Mutating a nanobody against a HicB-like antitoxin

The target is a HicB-like antitoxin of toxin-antitoxin system domain-containing protein.

Target sequence, possibly a single domain of the protein: MQRIIKAEIYFDGESYCARTLDIDVFTQGKTLDEVIKNLKEAVALHLEDEVGYGLQGQSSILAMMEVAV

Starting nanobody, numbered sequentially along the chain: QVQLVESGGALVQPGGSLRLSCAASGFTFRSYVMRWYRQAPGKEREWVATIGRRGRYTAYEDSVKGRFTISRDDARNTVYLQMNSLKPEDTAVYYCAKSDDLGSYGIGGNSWGQGTQVTVSS

All effects on binding are estimated from computed structures, and none has been tested by experiment.

The first mutant carries Y57V in CDR2. In terms of predicted binding, it is a step backward from the starting nanobody, which remains the template, the best design so far. The binder's Tyr57 lies against Glu41, Ala44, Leu45 and Glu48 on a target helix. Valine keeps most of these contacts and the backbone hydrogen bond to Glu48, but no longer reaches Glu41. New contacts form elsewhere, while the binder's Tyr105 leaves target Lys37. The long aromatic side chain probably covers this helix better than a short, branched one.

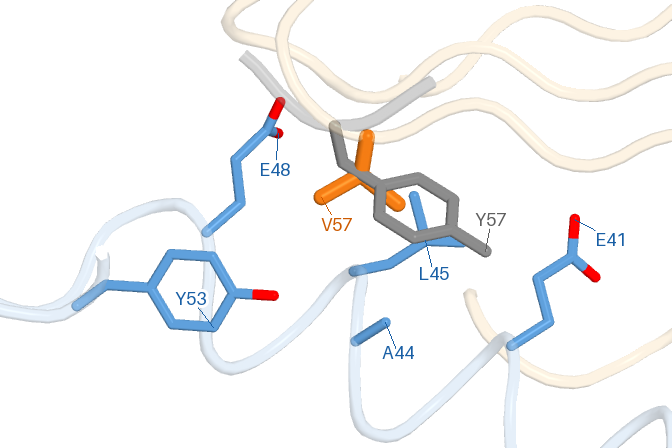
Y57V beside target Glu41, Ala44, Leu45 and Glu48, with the old side chain in gray, the new one in orange and target residues in blue. Only one of the repeated predictions is pictured each time, with dashes for its possible hydrogen bonds; the discussion ignores those that don't recur across predictions.

The next mutant combines R54W in CDR2 with Y105A in CDR3. For this pair, modeled binding is lower, and the template stands. Trp54 preserves the arginine's contacts with target Glu48 and Asp49 and adds a hydrogen bond to Asp49. Ala105, however, gives up the tyrosine's packing against target Glu34 and Lys37 and its backbone hydrogen bond to Asn38. Losing the ring is the likelier cause, although the two effects cannot be separated.

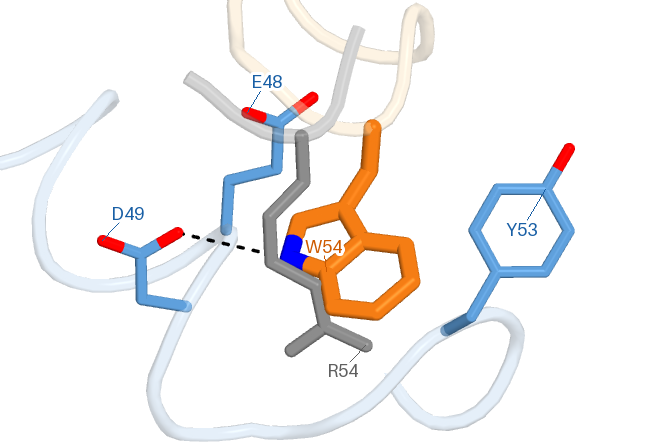
R54W with target Glu48, Asp49 and Tyr53.

T50N in CDR2 is then paired with S104Y in CDR3. In silico, affinity falls far below that of the template. The binder's Thr50 and Ser104 both hydrogen bond to target Glu41, and the Ser104 backbone also engages Asn38. The mutant cannot be placed reliably on the target, so its contacts are unknown. Disturbing both partners of Glu41 at once may be responsible, and neither mutation is kept.

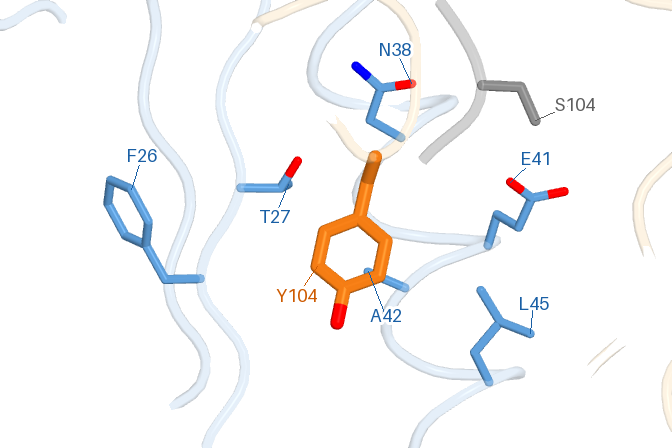
S104Y, with the mutant superimposed on the template's pose, near target Asn38, Glu41, Ala42 and Leu45.

G103T adds a side chain within CDR3 and is predicted to set binding back. Gly103 only grazes target Asn38 and Glu41, whereas threonine rests against target Ala42. That added contact does not explain the decline. The loop may need a backbone shape that glycine adopts more easily than a branched residue, and the template retains Gly103.

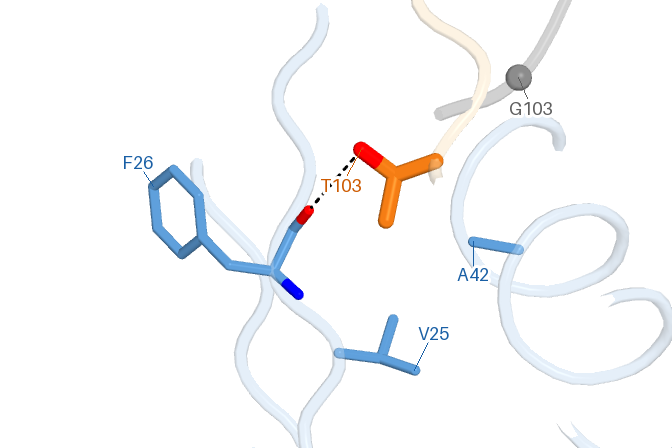
G103T near target Val25, Phe26 and Ala42, with the template superimposed on the mutant's pose.

For R35Y in CDR1 together with L102M in CDR3, computed binding is weaker, and both mutations are dropped. In the template, Arg35 forms a salt bridge with target Glu41, and the Leu102 backbone hydrogen bonds to Thr27 on a target strand. Neither replacement holds a lasting contact, and the nanobody shifts on the target. Removing the positive charge beside Glu41 is a plausible cost, but the methionine may contribute too.

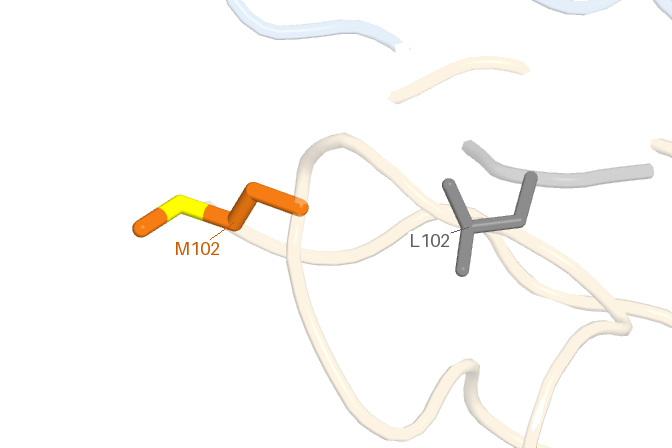
L102M, with the template superimposed on the mutant's pose and no target residue near enough to draw.

The L102Q mutant changes that CDR3 position alone. Its modeled affinity is on par with the template's, and leucine stays. Glutamine makes the same hydrogen bond to target Thr27. Because this bond comes from the binder's backbone, it can survive the exchange of a hydrophobic side chain for a polar one.

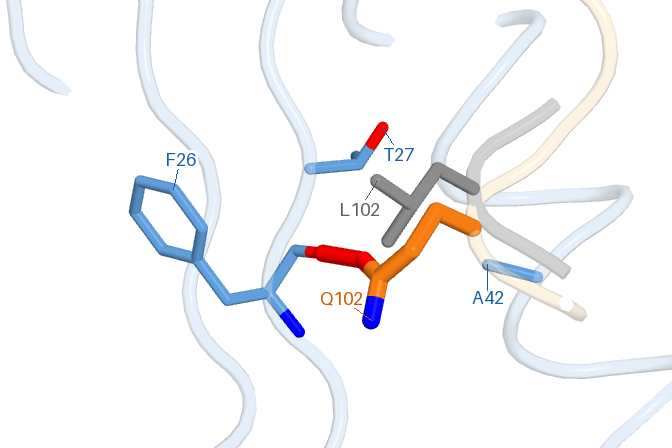
L102Q with target Phe26, Thr27 and Ala42.

In terms of expected binding, T50H in CDR2 is a step down, so Thr50 is retained. Histidine still hydrogen bonds to target Glu41, but packs against Leu45 where threonine packs against Glu41 itself. Among the changes around it, the binder's Tyr57 gains a hydrogen bond to Glu41, while Arg35 loses its salt bridge. The larger ring seems to rearrange the glutamate's partners at the expense of the charged one.

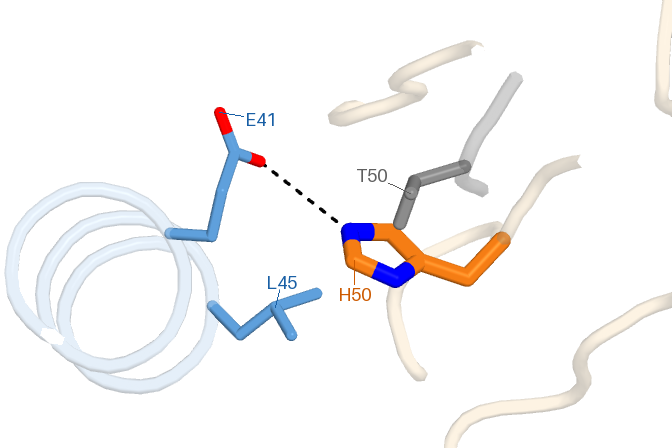
T50H with target Glu41 and Leu45.

For R53K, also in CDR2, predicted binding is steady, and the template is unchanged. Lysine keeps the backbone hydrogen bond to target Glu48 but lacks the arginine's salt bridge with target Asp49. That ion pair apparently adds little, as often happens when water competes for both charges.

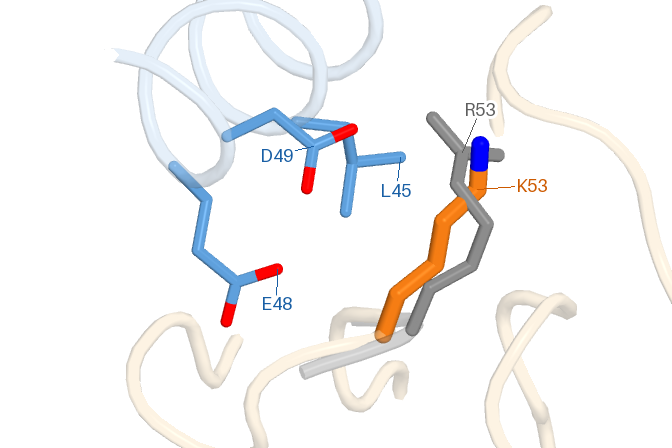
R53K with target Leu45, Glu48 and Asp49.

Another mutant joins R35K in CDR1 to D101V in CDR3. Its computed affinity declines relative to the template, and it is set aside. Before mutation, the binder's Arg35 pairs with target Glu41, and Asp101 brushes target Ala42 and Leu45. No dependable arrangement emerges for the mutant, so its contacts offer no explanation. Lysine may substitute poorly for arginine here, or valine may alter the loop.

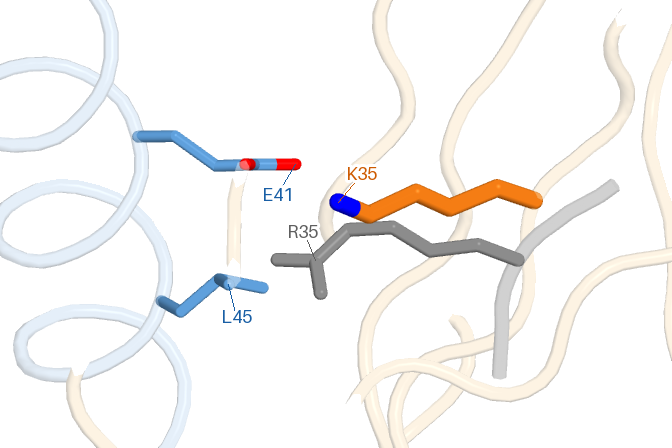
R35K with target Glu41 and Leu45.

G106N replaces a glycine in CDR3. In terms of predicted binding, it is an improvement, and this mutant becomes the template. Gly106 has no persistent contact with the target, while asparagine just reaches target Thr27, Gln28 and Asn38. Such light contact explains the gain only in part. A neutral amide, able to donate and accept hydrogen bonds, plausibly suits this polar patch between strand and helix.

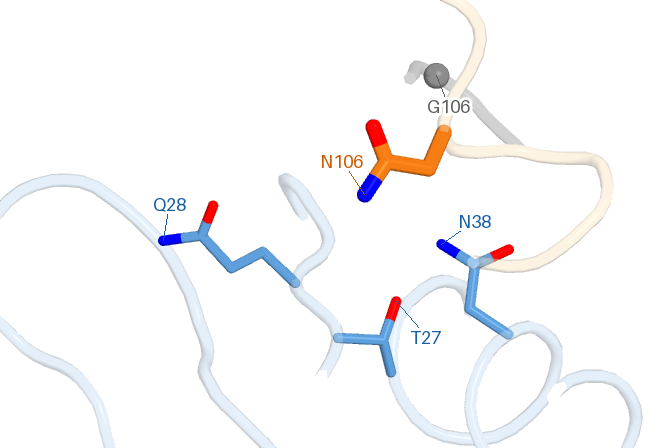
G106N near target Thr27, Gln28 and Asn38, with the earlier binder superimposed on the mutant's pose.

On this template, R30S in CDR1 is combined with R56M in CDR2. Modeled binding to the target is higher, and both mutations are carried forward. Binder position 30 makes no stable contact with either side chain. Met56, like the arginine before it, lies against target Glu48 and Tyr53 and bonds to Glu48 through its backbone. The unchanged contacts do not account for the gain. Methionine may be a good nonpolar partner for the tyrosine ring, but neither mutation can be credited alone.

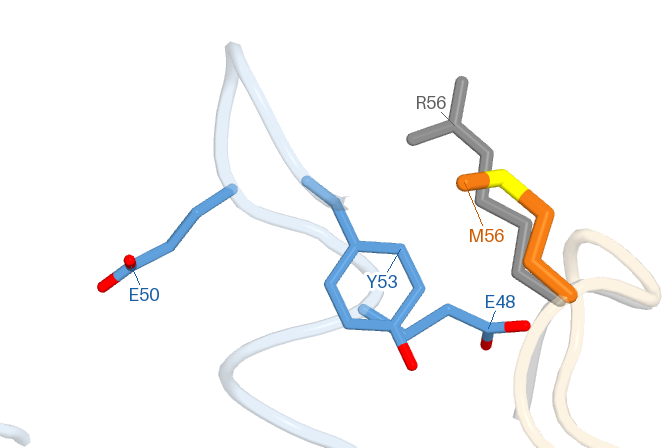
R56M with target Glu48, Glu50 and Tyr53.

The L102H mutant places an imidazole ring in CDR3. In silico, its affinity drops below the template's, and it is not adopted. The backbone hydrogen bond to target Thr27 is present before and after, so the contacts leave the loss unexplained. The rigid ring may fit beside the strand less comfortably than leucine or glutamine.

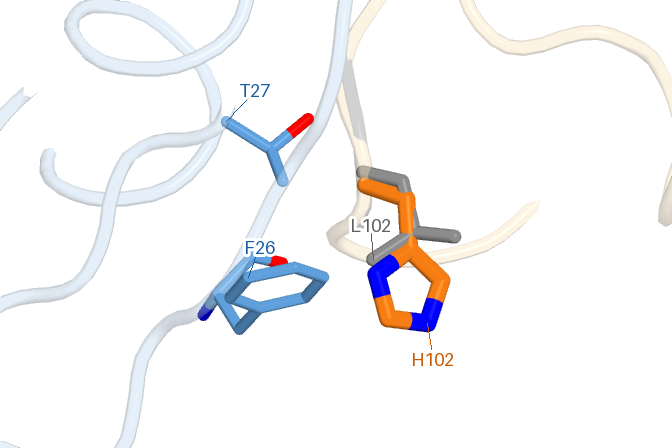
L102H with target Phe26 and Thr27.

L102N puts a short amide at the same position. For predicted binding this is a step backward, and Leu102 again remains. The bond to target Thr27 disappears, and the effect spreads along CDR3: Ser104 loses its backbone hydrogen bonds to target Asn38 and Glu41, and Tyr105 lifts off target Glu34. Since glutamine is tolerated, polarity alone is an unlikely cause. An amide closer to the backbone may favor a different loop shape.

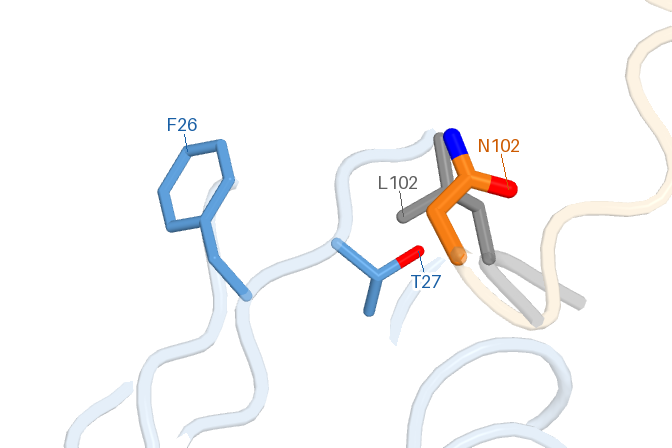
L102N with target Phe26 and Thr27.

For S104Q in CDR3, computed binding is stronger, and the mutant becomes the new template. Glutamine retains serine's backbone hydrogen bonds to target Asn38 and Glu41, and its longer side chain lies along Lys37 and Glu41. The binder's Tyr57 also gains a hydrogen bond to Glu41, and its Asn106 backbone gains one to Asn38. A flexible polar chain appears to add helix contact without disturbing the loop, which the bulkier tyrosine tried alongside T50N may be unable to do.

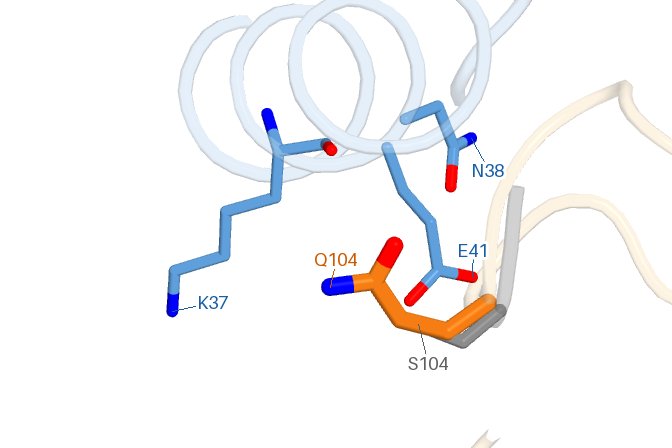
S104Q with target Lys37, Asn38 and Glu41.

M56H in CDR2 is next combined with N106D in CDR3. The mutant's predicted affinity declines, and the template keeps Met56 and Asn106. His56 maintains the contacts with target Glu48 but loses the packing against target Tyr53. In the current template, the Asn106 side chain hydrogen bonds to target Thr27 and to the backbone of Gln28, whereas Asp106 keeps only its backbone bond to target Asn38. Aspartate lacks the amide's donor group and brings negative charge toward an acidic target. Either mutation, or both, could explain the result.

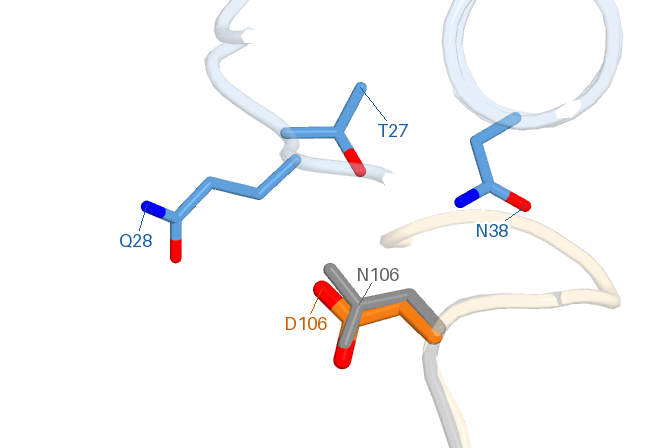
N106D with target Thr27, Gln28 and Asn38.

G52A adds a methyl group in CDR2. In terms of modeled binding, it is a large step backward and is discarded. Gly52 only skims target Leu45 and Glu48, and the alanine mutant has no reliable placement on the target. There may be no room for a side chain so near the helix, or glycine may permit the turn that presents the following backbone groups to Glu48.

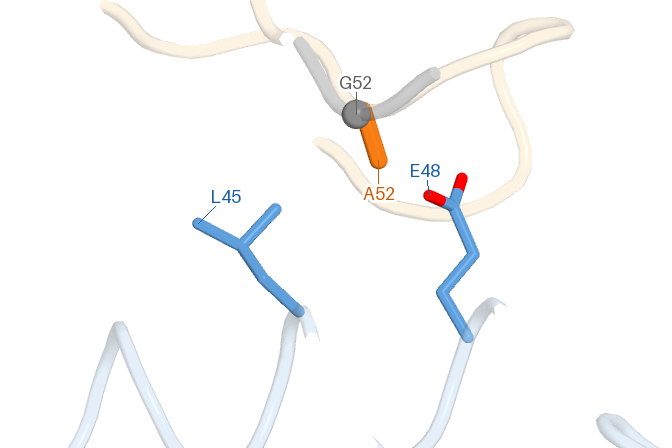
G52A, with the mutant superimposed on the template's pose, near target Leu45 and Glu48.

The best design overall therefore carries R30S, R56M, S104Q and G106N. It is predicted to bind far better than the starting nanobody, and its interface is modeled with confidence.

Final sequence: QVQLVESGGALVQPGGSLRLSCAASGFTFSSYVMRWYRQAPGKEREWVATIGRRGMYTAYEDSVKGRFTISRDDARNTVYLQMNSLKPEDTAVYYCAKSDDLGQYNIGGNSWGQGTQVTVSS

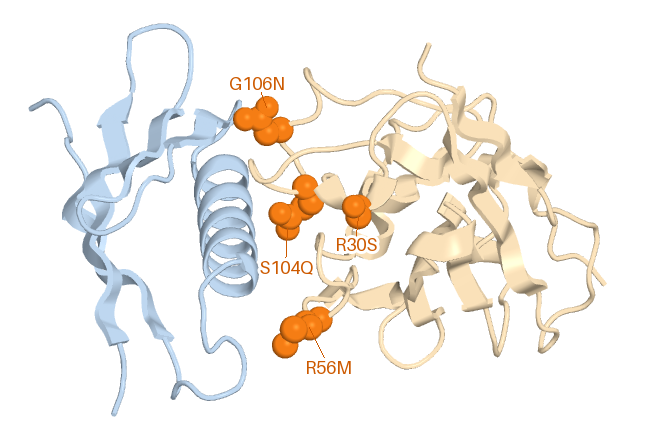
The whole final complex, with the target in pale blue, the binder in pale orange and the side chains that differ from the start as orange spheres.

The predictions favor a binder organized around Glu41 and Glu48 on the target helix. Glu41 takes a salt bridge from the binder's Arg35 and hydrogen bonds from the small Thr50, the aromatic Tyr57 and the Gln104 backbone. Glu48 is held largely by the backbone of binder residues 53 to 57, with glycine preferred just before them at position 52. The binder's Val33, Tyr57 and Asp101 cover target Leu45, and Met56, favored together with Ser30, meets target Tyr53. The salt bridge to target Asp49 appears dispensable.

In CDR3, the models favor leucine or glutamine at 102 for the backbone bond to target Thr27, glycine at 103, and a long, neutral polar side chain at 104. Tyrosine at 105 covers target Glu34 and Lys37, and asparagine at 106 reaches the target strand at Thr27 and Gln28. The predictions weigh against adding side chains at binder positions 52 and 103, shortening Tyr57, enlarging Thr50, or placing histidine or asparagine at 102. With less certainty, because they come from paired mutations, they also discourage replacing Arg35, trimming Tyr105, or introducing histidine at 56, tyrosine at 104 or a negative charge at 106.